# Fitting a minibinder to the flagellar protein FliE

The starting design is a 91-residue minibinder whose three helices lie against two helical stretches and the C-terminal tail of its target, the flagellar hook-basal body complex protein FliE from Shigella sonnei. Every structure and binding outcome here is a computed prediction, not a measurement.

Target sequence: MSAIQGIEGVISQLQATAMSARAQESLPQPTISFAGQLHAALDRISDTQTAARTQAEKFTLGEPGVALNDVMTDMQKASVSMQMGIQVRNKLVAAYQEVMSMQV

Starting design: PSEEERERERRREEAIRLIVERGQRIMELADDAIAAKRAGDLEEARRLKELFHRNVMEYIALLREKVADVDPPVAEQLRSIAEALEEEMRR

The two are predicted to dock like this:
């Protein structure tokens, strides 16, 4: 195999790899089942929101050891957990839209 | 913990389990209906589409029933899912 043919093969492979990487730059697909995702979202949302609410209440009441920065960090965690629940909801809506638009 | 507290926790756990199981079944029916359509099996695709639709209607009812059995943050998520599916049914 000549060096020129090897270089063209490597270039073609790199181009195919780049196109594959570009396609894989879309949103990551979860590796666990929908059931696992939904269960985790419901448990995580509840735990995170309860913790953030409890911390905010303690801060409002002036409890020692609760800083405003801690309250803001907990609220950020609750927001991320809520976004995960929104993603699960959107998966159900998308499935409904796709199936019900089918011509059968 | 009191008997009432243990019963509330059992209802909460059962509600979440059922919601998750039925949601997974809906997603599986959706995948199966789409696969049947792509395979050209239109009779099976129609059957699965009808079953899927019925299961979604039952799921909305389940979500709204189980709002009383879960903590307020989870209840908000159940309502959000039910409302989003109901809205799509109206379109």
């Amino acid at each position: 195999m000549s060096a020129i043919q090897g270089i063209e093969g490597v270039i073609s492979q790199l181009q195919a790899t780049a196109m594959s990487a570009r396609a894989q730059e879309s949103l990551p697909q979860p590796t666990i089942s929908f059931a696992g995702q939904l269960h985790a979202a419901l448990d995580r949302i509840s735990d995170t929101q309860t913790a953030a609410r409890t911390q905010a209440e303690k801060f409002t009441l002036g409890e020692p050891g609760v800083a405003l920065n801690d309250v803001m960090t907990d609220m950020q965690k609750a927001s991320v957990s809520m976004q995960m629940g929104i993603q699960v909801r959107n998966k159900l809506v998308a499935a409904y839209q796709e199936v019900m638009s089918m011509q059968v | 913990p009191s008997e009432e507290e243990r019963e509330r926790e059992r209802r909460r756990e059962e509600a979440i389990r059922l919601i998750v199981e039925r949601g997974q079944r809906i997603m599986e029916l959706a995948d199966d209906a789409i696969a049947a359509k792509r395979a050209g099996d239109l009779e099976e695709a129609r059957r699965l589409k009808e079953l899927f639709h019925r299961n979604v209607m039952e799921y909305i009812a389940l979500l709204r029933e189980k709002v009383a059995d879960v903590d307020p943050p989870v209840a908000e998520q159940l309502r959000s899912i039910a409302e989003a599916l109901e809205e799509e049914m109206r379109r």

The binder's helix 1 runs from target D43 past F34 to the tail. Helix 2 covers target Y96, V99 and M100, and helix 3 spans target L42 to Q49 and R89 to Q97. Each step mutates the template, meaning the best design so far. All mutations are in the binder.

## The target's tail and the edges of the site

Step 1. Binder Q24 hydrogen-bonds to the backbone of target F34 and A35, and binder H53 rests on target M100. Does Q24->E/H53->F disrupt association with the target?

Result: No, predicted association is about the same, and the template stays. E24 still touches target A35 but loses the backbone bonds, while F53 reaches target Y96 as well as M100. The added packing may offset the lost bonds.

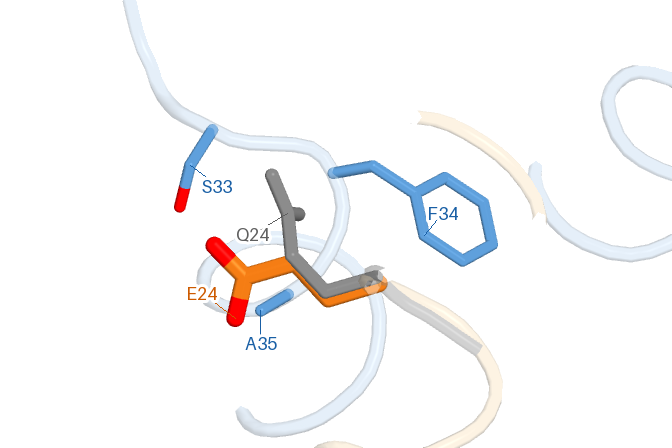
Q24->E beside target S33, F34 and A35, with the old side chain gray, the new one orange and the target's residues blue. The close-ups each come from a single predicted structure, whose polar contacts are dashed; the description keeps to bonds found in a majority of the models.

Step 2. Binder K37 lies against target M102 and V104 and bonds to the backbone of Q103. Say we engineer Q24->E/K37->F into the binder. Gain, loss, or no real change?

Result: No real change in modelled binding, so neither mutation is kept. F37 preserves the packing without the hydrogen bond, and E24 bonds to target S33. The tail seems to accept a ring in place of lysine's aliphatic stem.

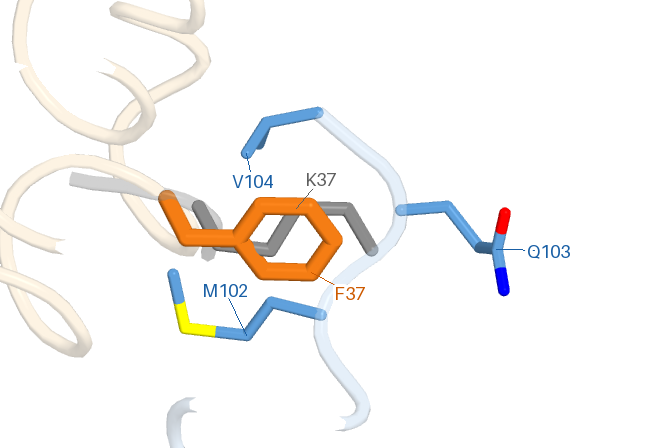
K37->F with target M102, Q103 and V104.

Step 3. Binder R46 touches target V104 and bonds to its backbone, and binder A84 sits against target R89. Is it true that R46->F/A84->I would impair recognition?

Result: True, predicted recognition is impaired, and the pair is dropped. F46 touches target V104 without bonding. I84 adds target V93, but binder L85 loses it, so the larger side chain may be displacing a neighbour. Either mutation could be responsible.

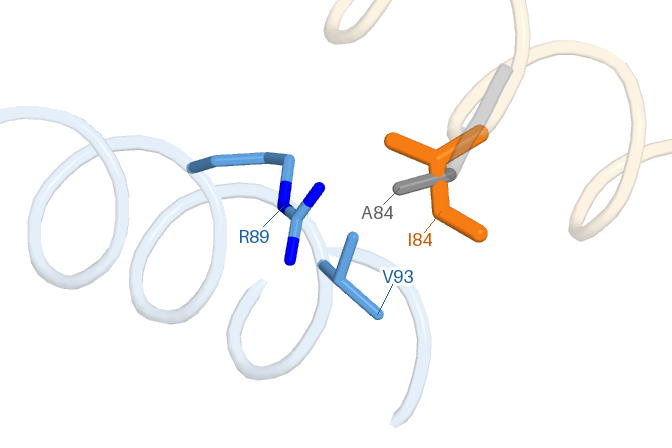
A84->I with target R89 and V93.

Step 4. On helix 1, I19 grazes target L38 and L42, I34 rests on target E98 and V99, and K37 holds the tail. Does I19->V/I34->R/K37->Y favour binding or disfavour it?

Result: It probably disfavours binding in the model, and the template stands. V19 remains peripheral, and Y37 lies on target M102 and V104 without the backbone bond. R34 forms a salt bridge with target E98 but leaves V99. These contacts do not single out a cause.

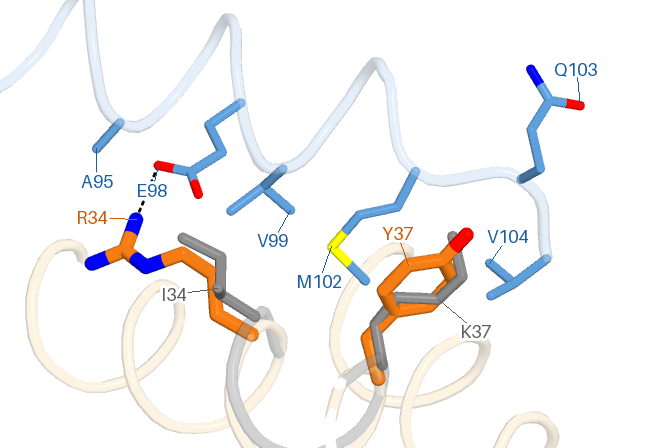
I34->R/K37->Y with target E98, V99, M102 and V104.

Step 5. Binder G23 skims target F34 and L92. On helix 3, P73 meets target Q49 and S80 hydrogen-bonds to target R89. Does G23->A/P73->D/S80->D disrupt association?

Result: Yes, association is predicted to suffer, and the set is discarded. A23 settles on target F34 and D73 bonds to target S46, but D80 hardly reaches target R89 despite their opposite charges. Losing the serine's bond, or the rigid proline near the start of the helix, may outweigh the additions.

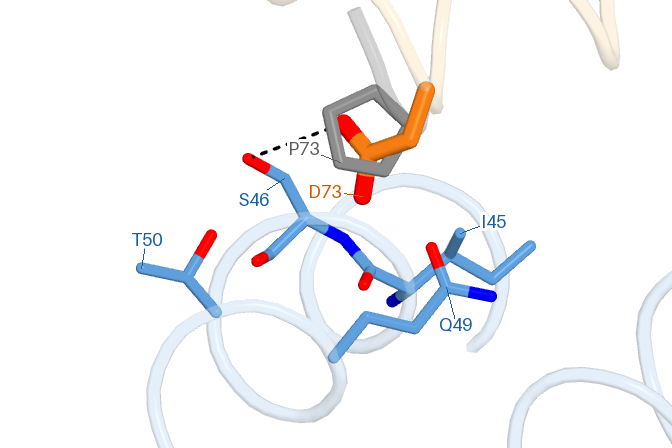
P73->D with target I45, S46, Q49 and T50.

Step 6. Say we make just I34->R/K37->Y, replacing the side chains that cover target E98, V99 and the tail. Gain, loss, or no real change?

Result: No real change is computed, and the template stays. R34 again pairs with target E98, and Y37 covers target M102 and V104, apparently an even trade. Only I19->V separates this from step 4, which tentatively suggests that shortening I19 has a cost despite its faint contact with the target.

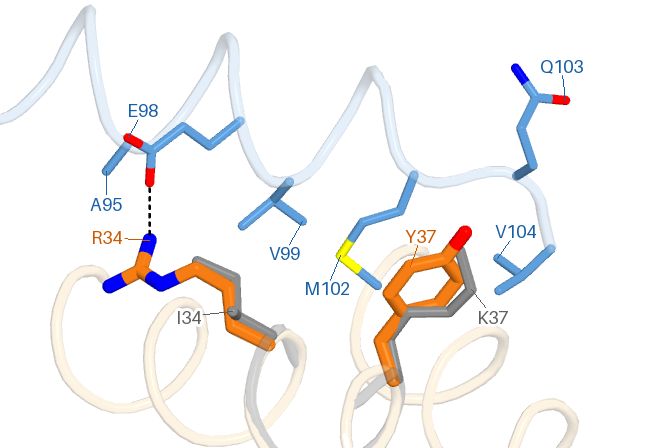
I34->R/K37->Y among target A95, E98, V99 and M102 to V104.

## The target's helical faces

Step 7. Binder H53 rests on target M100, and D71, in a binder loop, brushes target S46. Is it true that H53->F/D71->N would impair recognition?

Result: Not true; predicted recognition stays steady, and neither mutation is adopted. F53 spans target Y96 and M100, and N71 hydrogen-bonds to target S46. Binder R12 loses its salt bridge to target D43, which may cancel those additions.

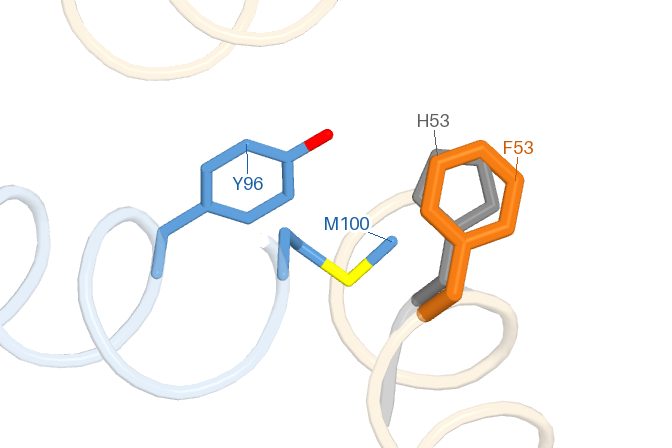
H53->F with target Y96 and M100.

Step 8. Binder Q24 bonds to the backbone of target F34 and A35, while Q77, on helix 3, leans on target I45. Does Q24->E/Q77->F favour binding or disfavour it?

Result: It favours predicted binding, and this design becomes the template. E24 keeps a backbone bond to target A35, and F77 fits against target L42, I45 and G85. Glycine has no side chain, which plausibly leaves room for a ring in this nonpolar patch between the target's helices. Since the earlier pairs containing Q24->E are neutral, F77 is the likelier contributor, though it is not tested alone.

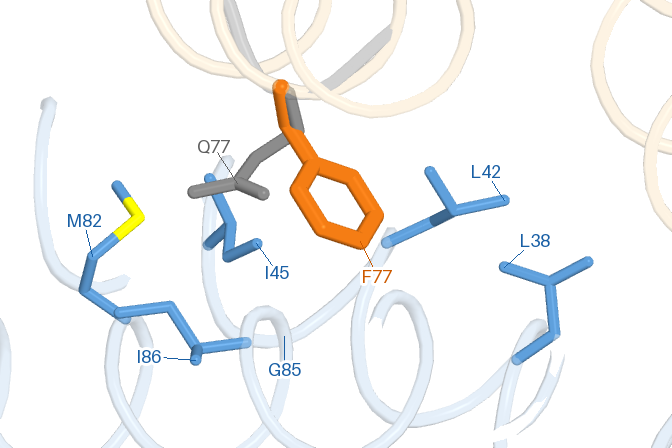
Q77->F with target L38, L42, I45, M82, G85 and I86.

Step 9. In this template, binder I16 touches target L42, G23 skims target F34, and H53 bonds to target Y96 while resting on M100. Does I16->K/G23->A/H53->F disrupt association?

Result: No, modelled association is slightly promoted, and all three mutations carry forward. K16 retains target L42 and adds a salt bridge to D43. A23 puts a methyl group against target F34, and F53 trades the hydrogen bond for packing against target Y96. Closer nonpolar contact may help, but the credit cannot be divided.

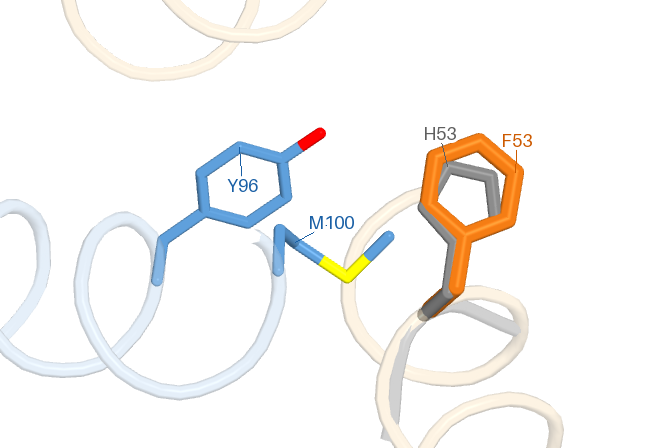
H53->F beside target Y96 and M100.

Step 10. Binder K16 touches target L42 and pairs with D43, and binder M89 lies on target Y96. Say we introduce K16->L/M89->R. Gain, loss, or no real change?

Result: A slight predicted gain, and both mutations join the template. L16 keeps target L42 without the salt bridge, while the binder's new R89 only grazes target Y96. Leucine suits a nonpolar neighbour, and the bridge appears dispensable, but these local contacts do not explain the improvement.

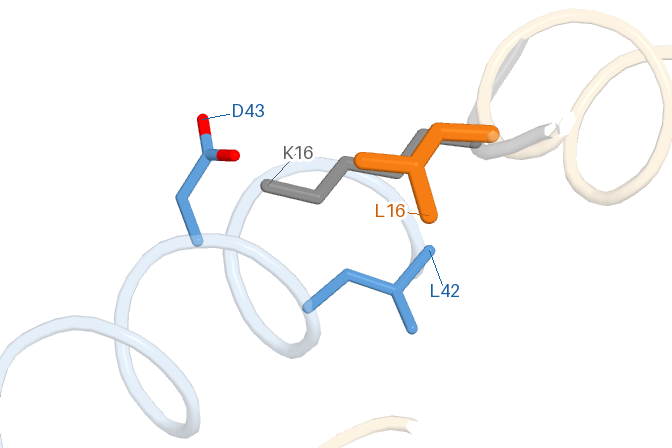
K16->L with target L42 and D43.

## Across the site, from helices to tail

Step 11. Binder F53 now rests on target M100, and F77 is surrounded by target L38, L42, I45, M82, G85 and R89. Is it true that F53->Y/F77->S would impair recognition?

Result: True, predicted recognition is greatly impaired, and the template is retained. Y53 still touches target M100 and adds Y96, but S77 scarcely reaches target L42, I45 and M82. The likeliest cause is that a small polar serine leaves the hydrophobic pocket unfilled, although a cost from Y53 cannot be excluded.

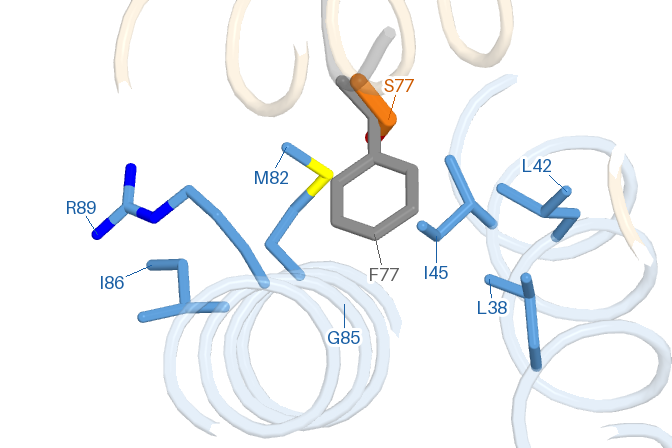
F77->S with target L38, L42, I45, M82, G85 and R89.

Step 12. On helix 2, R46 touches target V104 and V56 touches target Y96. Does R46->Y/V56->Y favour binding or disfavour it?

Result: Neither, it seems from the prediction, so the template stays. Each tyrosine keeps its predecessor's partner and finds no other, suggesting that the rings add little here.

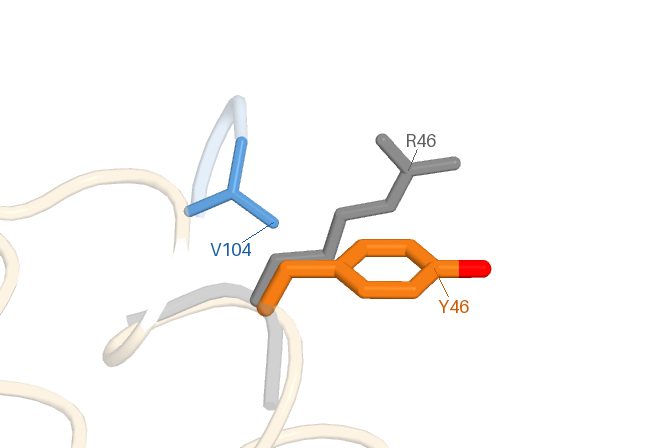
R46->Y with target V104.

Step 13. Binder K49, on helix 2, lies along target V99, M100 and V104 and bonds to the backbone of M100 and M102. Binder F77 fills the pocket between the target's helices. Does K49->Y/F77->T disrupt association?

Result: Yes, predicted association is severely disrupted, and the pair is rejected. The binder cannot be placed reliably, so no new contacts can be read. Threonine is probably too small for the pocket, and tyrosine may be unable to reproduce lysine's backbone bonds. Either or both could matter.

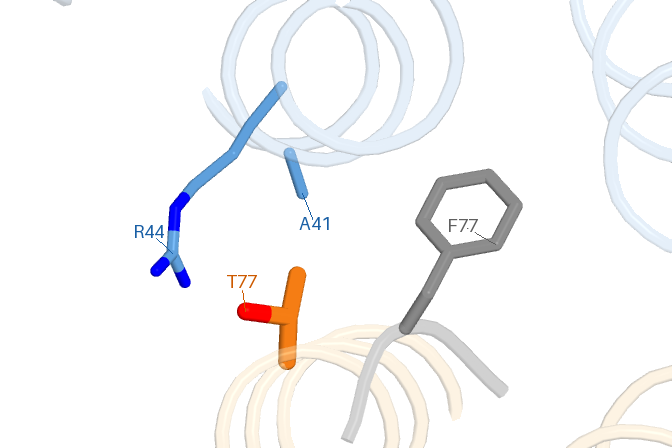
F77->T near target A41 and R44, with the template superimposed on the variant's pose.

Step 14. Binder I19 only brushes target L38, as binder R89 does target Y96. Say we engineer in I19->F/R89->W. Gain, loss, or no real change?

Result: A slight loss in computed binding, and neither mutation is kept. Both rings remain at the fringe of the same target residues, so their bulk buys no packing. Binder Y59 loses contact with target L92, but other contacts form, leaving the cause unclear.

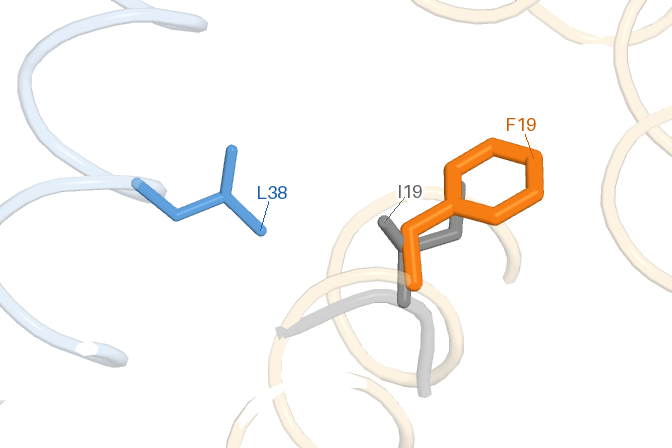
I19->F with target L38.

## The whole interface

The best design is the template from step 10, which carries I16->L/G23->A/Q24->E/H53->F/Q77->F/M89->R relative to the start. It is predicted to bind far better than the starting design, and its interface is modelled with confidence.

Final design: PSEEERERERRREEALRLIVERAERIMELADDAIAAKRAGDLEEARRLKELFFRNVMEYIALLREKVADVDPPVAEFLRSIAEALEEERRR

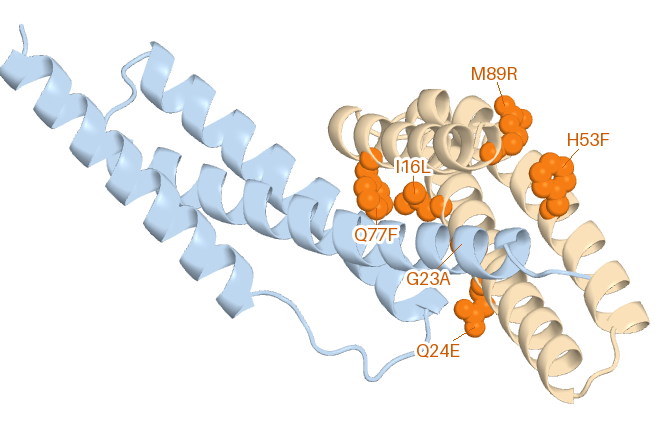
The final complex, with the target pale blue, the binder pale orange and the side chains that differ from the start as orange spheres.

What does FliE want from a binder? The predictions most clearly favour a large hydrophobic side chain at binder position 77, where phenylalanine links target L38, L42 and I45 with M82, G85 and R89. The favoured design also holds the tail's backbone through binder K49 and covers target L92 to M100 with the nonpolar binder residues M27, F52, V56 and L85, though their individual contributions are untested. Leucine at binder position 16, alanine at 23 and phenylalanine at 53 accompany smaller predicted gains.

Binder positions 34, 37 and 56 tolerate the larger residues tried, without evident benefit. The predictions argue most strongly against a small polar residue at 77, and more tentatively against replacing K49 or resizing I19. They give little reason to add bulk or salt bridges at the margins of the interface.